# Reading the interface between a minibinder and a bacterial SCP2 domain

The target, a bacterial SCP2 domain-containing protein: MSETATAVQQIFDGMPERLNKGAAQGLDCVIQYELTGEGGGSHHTVIKDGSCEVVEGTHAKPSMTVTMDASDFVDMTQGRLDGMTAFMSGKLKVSGDMGLAMRLQTLFA

The starting design, an 84-residue minibinder: SPVDMDPRVLREAARSVLRFLRRHGAEAAERAVERSLRAMGEGDAELLREVLLRLVEFIEEEGLDEDDPEGREAVRAFKARLRQ

Predicted starting complex, target first:
Amino acid sequence: MSETATAVQQIFDGMPERLNKGAAQGLDCVIQYELTGEGGGSHHTVIKDGSCEVVEGTHAKPSMTVTMDASDFVDMTQGRLDGMTAFMSGKLKVSGDMGLAMRLQTLFA
Amino acid sequence: SPVDMDPRVLREAARSVLRFLRRHGAEAAERAVERSLRAMGEGDAELLREVLLRLVEFIEEEGLDEDDPEGREAVRAFKARLRQ
Repeated sequence: MSETATAVQQIFDGMPERLNKGAAQGLDCVIQYELTGEGGGSHHTVIKDGSCEVVEGTHAKPSMTVTMDASDFVDMTQGRLDGMTAFMSGKLKVSGDMGLAMRLQTLFA
Repeated sequence: SPVDMDPRVLREAARSVLRFLRRHGAEAAERAVERSLRAMGEGDAELLREVLLRLVEFIEEEGLDEDDPEGREAVRAFKARLRQ
């Protein structure tokens, strides 16, 4: 398993503990992650009642989808790549609920 | 307002937009926005424009570009493009 694949798994494994429960209040949504390249894969998070569950694979009806290269995702999550900069430079692609997309930075500090 | 964001989220996102505009200019930012809009339904596309306008307005309201003439010009140009 590559260093990127390991980092991706660690990021998803840690999401439930990193979720800002206050910011997540009132959310009932599914965020799909489609990571490309080495160490990529499909994951989704189900956010409800101030908590989240991480599930491997593709959800049938996600609220929004984040698409980016796996190594860029690791960089962004670990603070080496700013989310808005990634979006503006084309590294982060978002579809679906844009209001939810803007809240992601607050949800997972 | 259709975009209710935590002021801390607004400030952080606004600083990132300003940094991008300062480095790449308003035309590059417009192209980035257009790439995202092609992947969206019409309602989401309108929301993206509103979010970005709110961020640009926040830059101006808070004076984040106060000592940055090139940043101010890029912000003004991007704002004008978002309103088209």

The site was a mostly helical patch of the target. Its hydrophobic side chains included Met84, Phe87, Met88, Met98 and Met102, with polar residues such as Thr85, Arg103, Gln105 and Thr106 nearby and Asp82 on a loop. In the starting model, binder helix 1 ran from target Thr106 to Asp82 and Met88. Helix 2 lay against target Phe87 and Met88, and helix 3 against Phe87, Met98 and Met102.

All structures here were predicted, and every effect on binding was judged by computation from the modelled interface, not measured. Each trial made one or more swaps in the current lead, meaning the best design up to that point, and was compared with it.

## Helices 2 and 3

Trial 1 combined binder Ala32 to Ser, Leu48 to Phe and Leu55 to Tyr, and the modelled interface deteriorated. Ala32 had rested on target Met88 and Leu48 on Phe87 and Met98, while Leu55 had only grazed Met84 and Met102. The variant could not be placed reliably on the target. A hydroxyl beside a methionine or two bulky rings may have disturbed the packing, but no single swap could be blamed. The starting design remained the current lead.

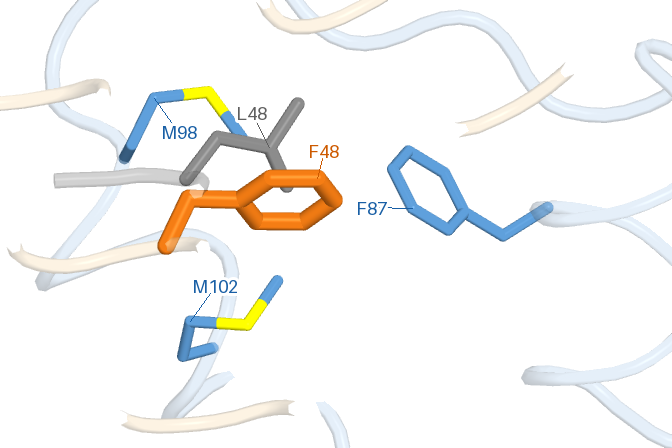
Binder Leu48 to Phe near target Phe87, Met98 and Met102, with the old side chain gray, the new one orange and target residues blue. These views use one predicted model apiece and draw its polar contacts as dashes; some don't hold up in repeat predictions, and the text doesn't count them.

Trial 2 changed binder Glu30 to Ala, and the variant was predicted to bind far more weakly. Glu30, on helix 2, had made no consistent contact with the target, yet without it the binding pose became uncertain. The contacts did not explain this, although a role in the binder's own structure was possible. The swap was dropped.

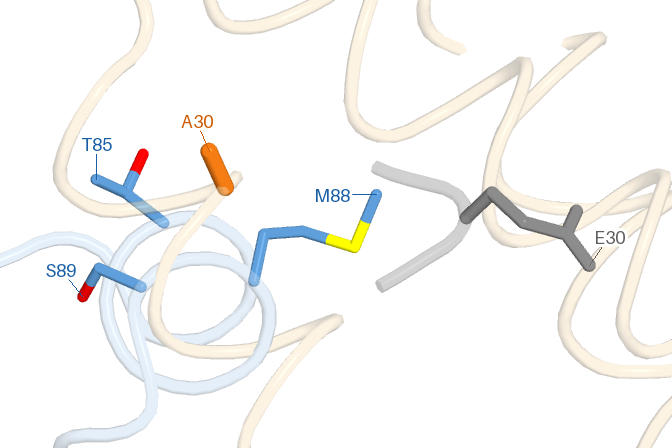
Binder Glu30 to Ala, overlaid on the earlier pose, with target Thr85, Met88 and Ser89.

## Helix 1 and its neighbours

In trial 3, binder Ala13 to Leu left predicted binding essentially unchanged. Alanine had just brushed target Met84 and Met102, and leucine did little more, also skimming Gln105. Elsewhere, binder Phe20 picked up target Thr85, Met40 reached Phe87 and Asp44 reached Met98, while Ser36 lost Phe87. The contacts had shifted without a net benefit, and the swap was not kept.

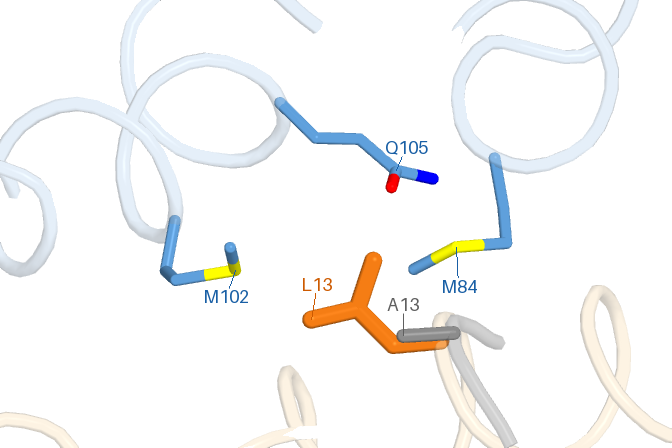
Binder Ala13 to Leu beside target Met84, Met102 and Gln105.

Trial 4, binder Arg19 to Trp, made the modelled interface deteriorate. Arginine had formed a salt bridge with target Asp82, whereas the tryptophan variant had no dependable pose. An indole ring offers no positive charge to a carboxylate, so losing the ion pair was a likely cause. Arg19 stayed.

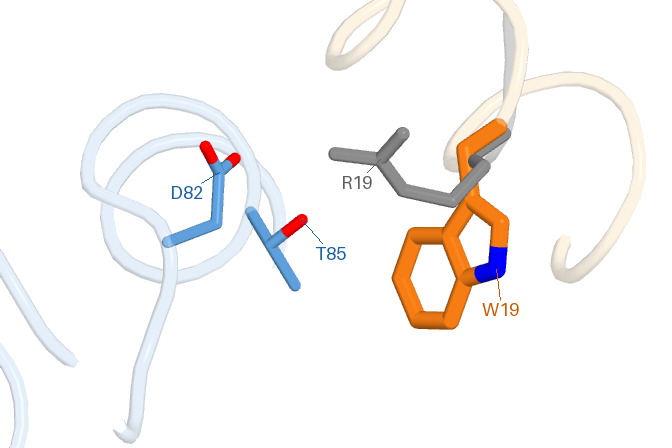
Binder Arg19 to Trp, overlaid on the earlier pose, near target Asp82 and Thr85.

Trial 5 brought together binder Val9 to Ile, Ser16 to Gly and Ser36 to Val, and the modelled interface improved. Val9 had packed against target Thr106, and the longer isoleucine reached Met102 and Arg103 as well. Gly16 gave up serine's hydrogen bond to Asp82 and its packing on Met84, touching both only lightly. On helix 2, Val36 kept the contact with target Phe87, now through a nonpolar side chain suited to an aromatic ring.

Binder Phe20 also gained target Thr85, and Leu55 settled against Met102. This trial alone could not divide the credit among the swaps. All three were carried forward in the new current lead.

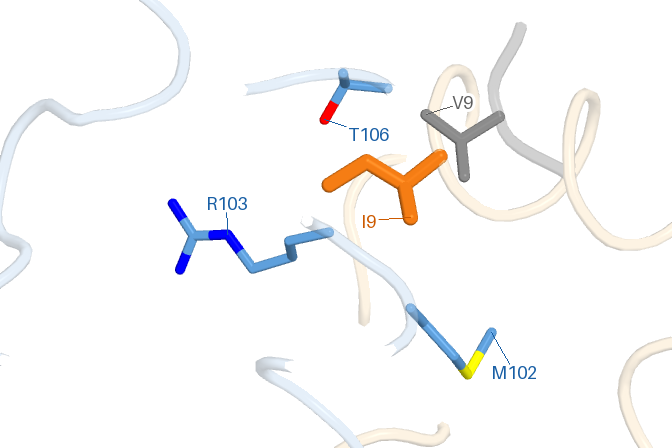
Binder Val9 to Ile with target Met102, Arg103 and Thr106.

Trial 6 changed binder Gly16 to Ser, and predicted binding became much weaker. Glycine had sat lightly against target Asp82 and Met84, and with serine restored no convincing pose emerged. This reversal isolated one of the previous swaps and showed that glycine mattered in the company of Ile9 and Val36. Perhaps it allowed a close approach that serine hindered. Gly16 was retained.

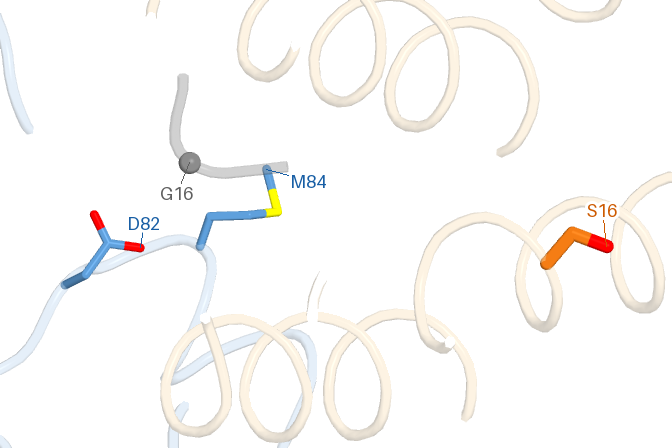
Binder Gly16 to Ser, overlaid on the earlier pose, beside target Asp82 and Met84.

With binder Arg19 to Gly in trial 7, the modelled interface deteriorated sharply. The partner for target Asp82 was gone, and the binder's placement became unreliable. Besides removing the charge, glycine tends to destabilize a helix, which may explain why it cost more here than tryptophan had in the starting design. The current lead stood.

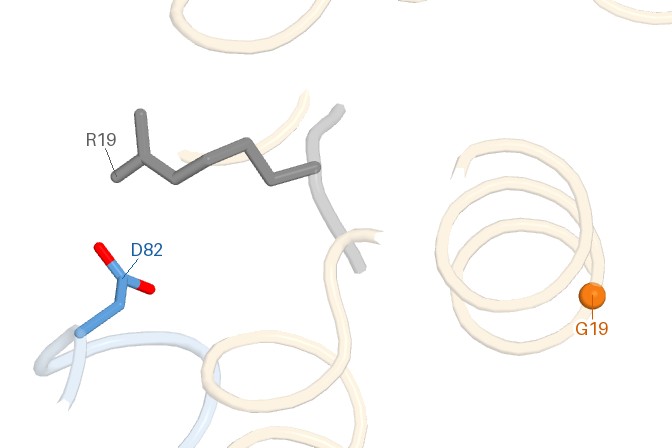
Binder Arg19 to Gly, overlaid on the earlier pose, opposite target Asp82.

Trial 8 took binder Ala29 to Leu, giving a variant predicted to bind far more weakly. This helix 2 alanine had been at the very edge of contact with target Met88, and the leucine variant had no trustworthy pose. A light contact need not mean there is room to spare, and the larger side chain may have crowded the target. Ala29 was kept.

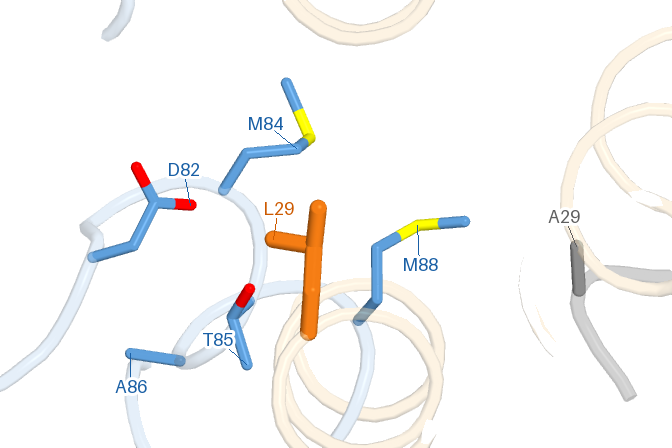
Binder Ala29 to Leu, overlaid on the earlier pose, near target Met84, Thr85 and Met88.

Trial 9 combined binder Ile9 to Tyr, Gly16 to Tyr and Val17 to Ile, and the modelled interface deteriorated greatly. Ile9 had lain against target Met102, Arg103 and Thr106, Gly16 close to Asp82 and Met84, and Val17 on Met84. The variant could not be positioned with confidence. All three swaps added bulk to the same face of helix 1 and together may have held it off the target. Their separate effects were unknown, and none was adopted.

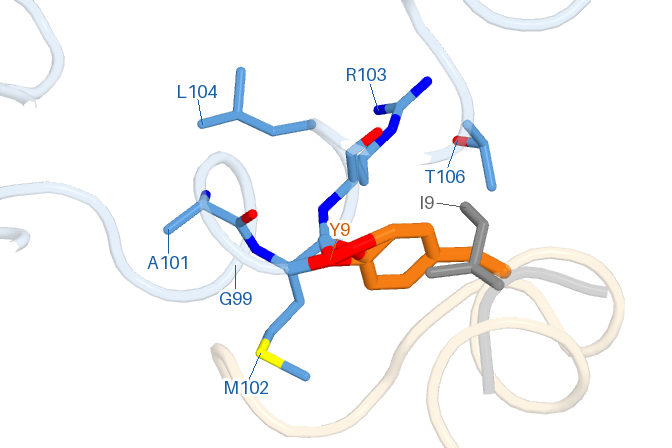
Binder Ile9 to Tyr among target residues including Met102, Arg103 and Thr106.

After binder Arg19 to Leu in trial 10, the design was predicted to bind more weakly. In place of the salt bridge to target Asp82, leucine made only a glancing contact with Thr85. Binder Ala32 also lost target Met88, and Leu55 lost Met102. Leucine suits a helix well, so its shortfall, alongside those of tryptophan and glycine, pointed to arginine's charge and reach as the useful features. The swap was discarded.

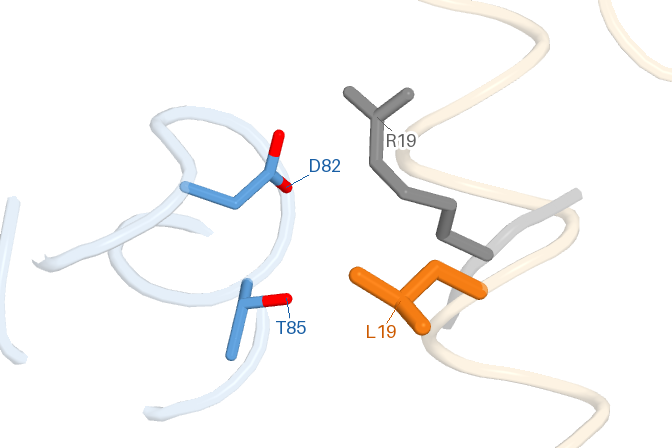
Binder Arg19 to Leu near target Asp82 and Thr85.

Trial 11 made the binder swaps Leu10 to Gln, Arg35 to Met and Val36 to Ala, and the modelled interface deteriorated. Leu10 had brushed target Met102 and Arg35 had brushed Met88, but neither replacement held a consistent contact. Ala36 still met Phe87, though with less nonpolar surface to offer, and binder Leu55 came away from Met102. Thinner packing overall was a plausible cause, without any one swap being singled out. The current lead was unchanged.

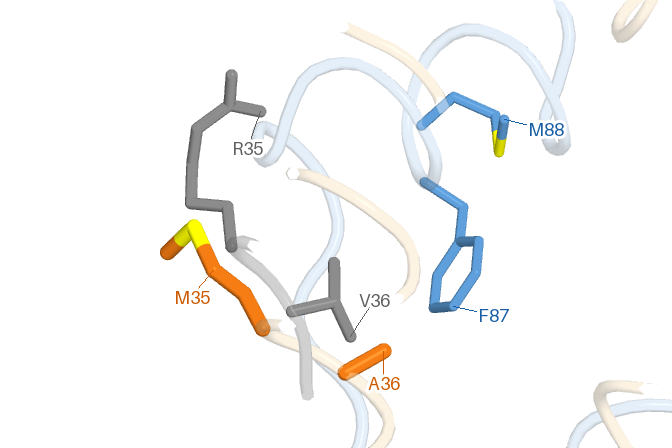
Binder Val36 to Ala and Arg35 to Met beside target Phe87 and Met88.

In trial 12, binder Gly16 to Leu weakened predicted binding. Leucine packed on target Met84, which glycine had only grazed, but neighbouring binder Val17 lost its own contact with that methionine. New contacts from binder Met5 to target Gly99, Phe20 to Met84 and Val36 to Met88 did not compensate. The side chain seemed to have displaced an existing fit. Since leucine cost less than the smaller serine, size could not be the whole story. Gly16 stayed.

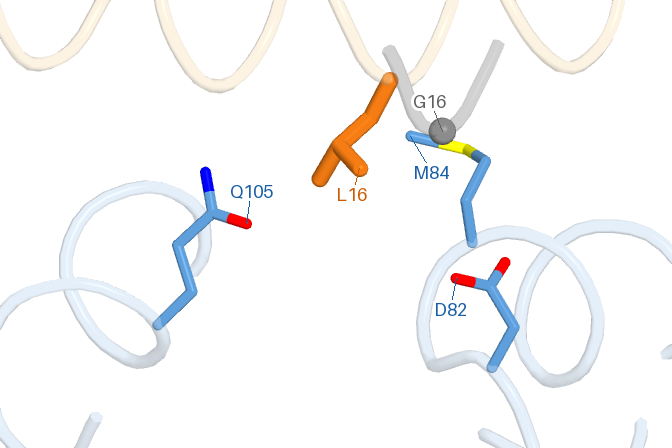
Binder Gly16 to Leu with target Asp82, Met84 and Gln105.

Trial 13 returned to binder Ala13 to Leu, and the modelled interface improved. Where alanine had scarcely reached target Met84 and Met102, leucine now packed against both, although binder Leu55 lost Met102. Flexible, nonpolar methionines can mould themselves around a branched hydrocarbon side chain. The same swap had been neutral in trial 3, so the changes from trial 5 had probably positioned helix 1 to make use of it. Leu13 joined the current lead.

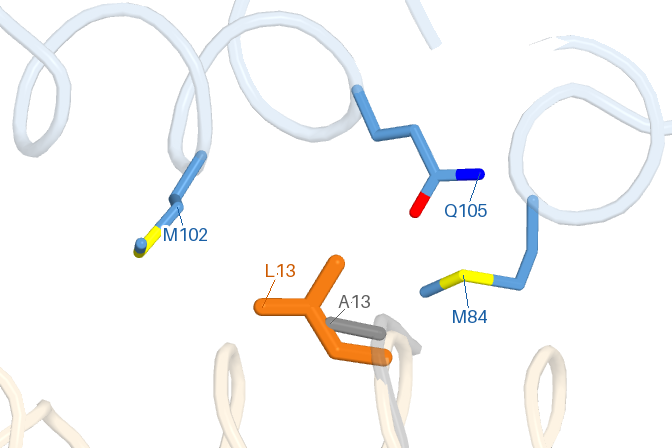
Binder Ala13 to Leu alongside target Met84, Met102 and Gln105.

Trial 14 changed binder Ile9 to Ser, and predicted binding fell steeply. In the current lead, isoleucine had packed against target Arg103, whose side chain has a hydrocarbon stretch below its charged tip. The serine variant gave no reliable pose. A short, polar residue presumably could not supply the packing that held this end of helix 1, and Ile9 was retained.

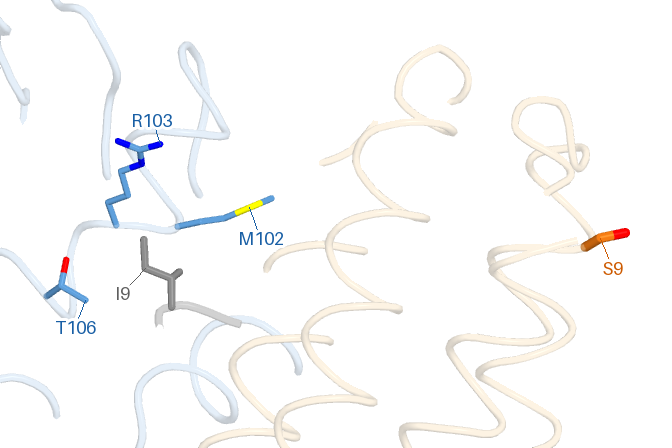
Binder Ile9 to Ser, overlaid on the earlier pose, near target Met102, Arg103 and Thr106.

## The surface around target Phe87 and Met102

With binder Val51 to Trp in trial 15, the modelled interface deteriorated. Both side chains at this helix 3 position packed against target Met102, so the much larger ring gained no new partner. The contacts alone did not account for the loss, but a rigid indole may have fitted the space poorly. The swap was left out.

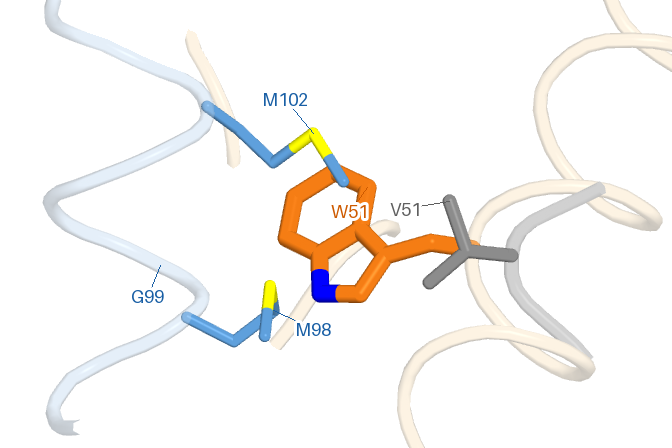
Binder Val51 to Trp near target Met98, Gly99 and Met102.

Trial 16, binder Val36 to Trp, gave a design predicted to bind more weakly. By this stage valine rested on both target Phe87 and Met88, whereas tryptophan kept only Phe87. Binder Phe20 gained target Ser89, but that did not make up the difference. A compact side chain apparently nestled against the two residues better than a broad ring did. Val36 remained.

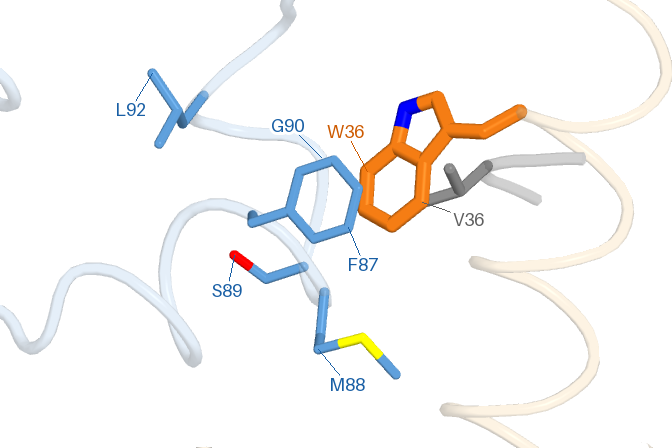
Binder Val36 to Trp with target residues including Phe87, Met88 and Ser89.

Trial 17 changed binder Val51 to Ile, and the variant was predicted to bind more tightly. The partner was still target Met102, so no new contact explained the gain. Isoleucine keeps valine's branching and adds one carbon, which may have filled a small gap that tryptophan was too large to fit. Ile51 was carried into the current lead.

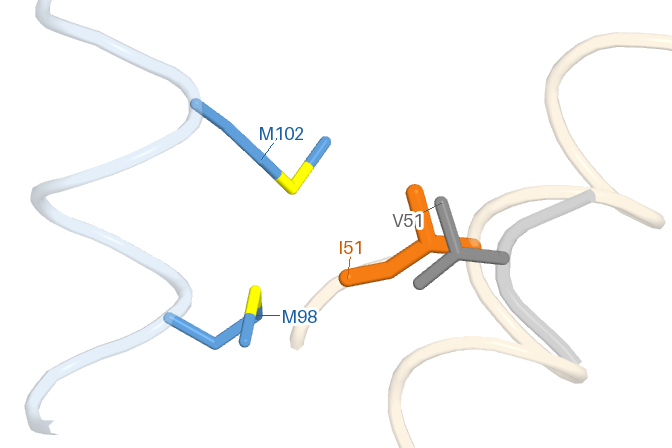
Binder Val51 to Ile beside target Met98 and Met102.

## Helix 1 along target Met84 to Met88

Trial 18 tested binder Gly16 to Ser in this newer background, and the modelled interface deteriorated markedly. Serine replaced glycine's faint contacts with packing on target Met84 and a hydrogen bond to Gln105, and binder Glu12 reached Thr106. However, binder Leu13 lost Met84 and Met5 lost Met102. As with leucine, a side chain at position 16 appeared to cost its neighbours their packing, and the added hydrogen bond evidently did not repay that. Glycine was kept.

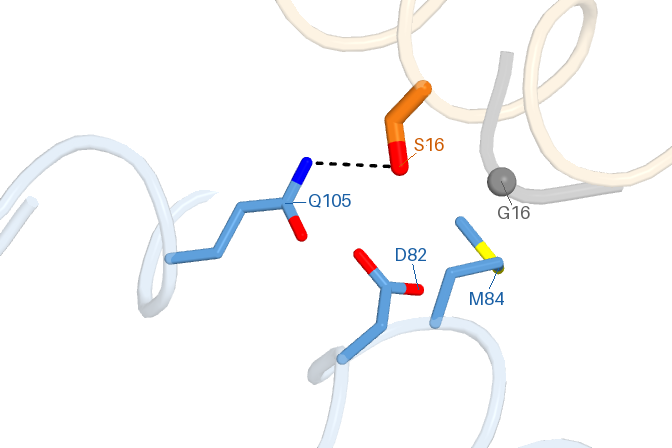
Binder Gly16 to Ser with target Asp82, Met84 and Gln105.

In trial 19, binder Phe20 to Tyr improved the modelled interface. Both rings packed against target Thr85 and Met88, and no new hydrogen bond appeared, so the contacts left the gain unexplained. Tyrosine may have suited a partly exposed spot by keeping the aromatic surface while offering a hydroxyl to water. The swap was carried forward.

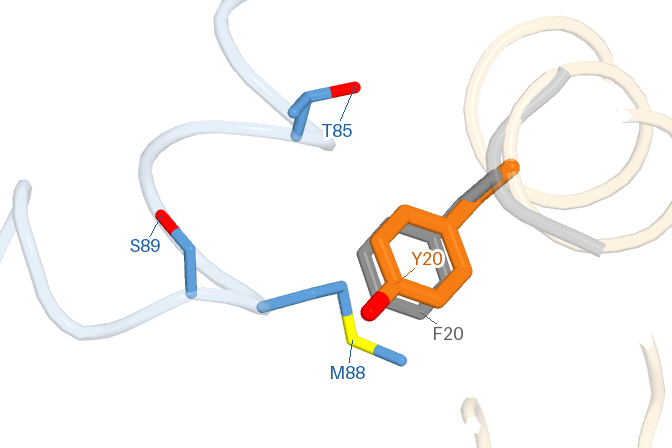
Binder Phe20 to Tyr near target Thr85, Met88 and Ser89.

## What the target wants from a binder

The design from trial 19 was the best overall. It carried Val9 to Ile, Ala13 to Leu, Ser16 to Gly, Phe20 to Tyr, Ser36 to Val and Val51 to Ile. Its interface was modelled with confidence, and it was predicted to bind far more tightly than the starting design.

Its sequence: SPVDMDPRILRELARGVLRYLRRHGAEAAERAVERVLRAMGEGDAELLREILLRLVEFIEEEGLDEDDPEGREAVRAFKARLRQ

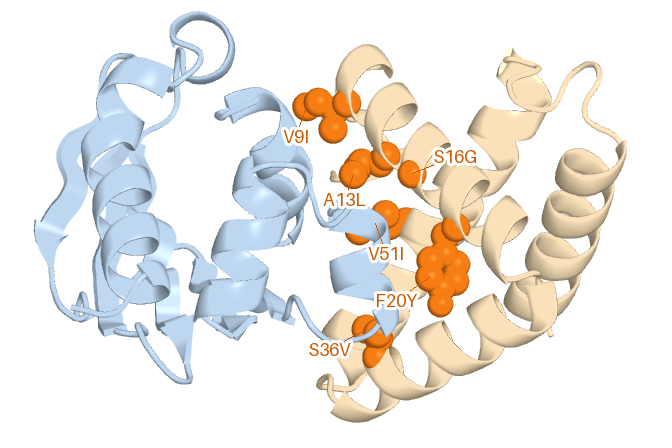
The whole final complex, with the target pale blue, the binder pale orange and the side chains that differ from the start as orange spheres.

The predictions favored medium-sized, branched hydrophobic side chains across most of the interface. Binder Ile9 lay on target Arg103 and Thr106, Leu13 on Met84 and Met102, Val36 on Phe87, and Ile51 on Met102. Around them, binder Met5 packed on target Met102, Val17 on Met84, Ala32 and Val33 on Met88, Met40 and Leu47 on Met98, and Leu48 on Phe87, although none of these supporting positions was varied alone.

Three positions on helix 1 called for something different. The models preferred glycine at 16 beside target Met84, a positively charged arginine at 19 to pair with Asp82, and tyrosine over phenylalanine at 20 against Thr85 and Met88.

The predictions argued against serine at binder position 9, serine or leucine at 16, uncharged residues at 19, leucine at 29 and tryptophan at 36 or 51. They also favored keeping Glu30, for reasons the contacts did not reveal. Overall, they rewarded modest additions of nonpolar bulk that preserved the salt bridge and left neighbouring side chains room to pack.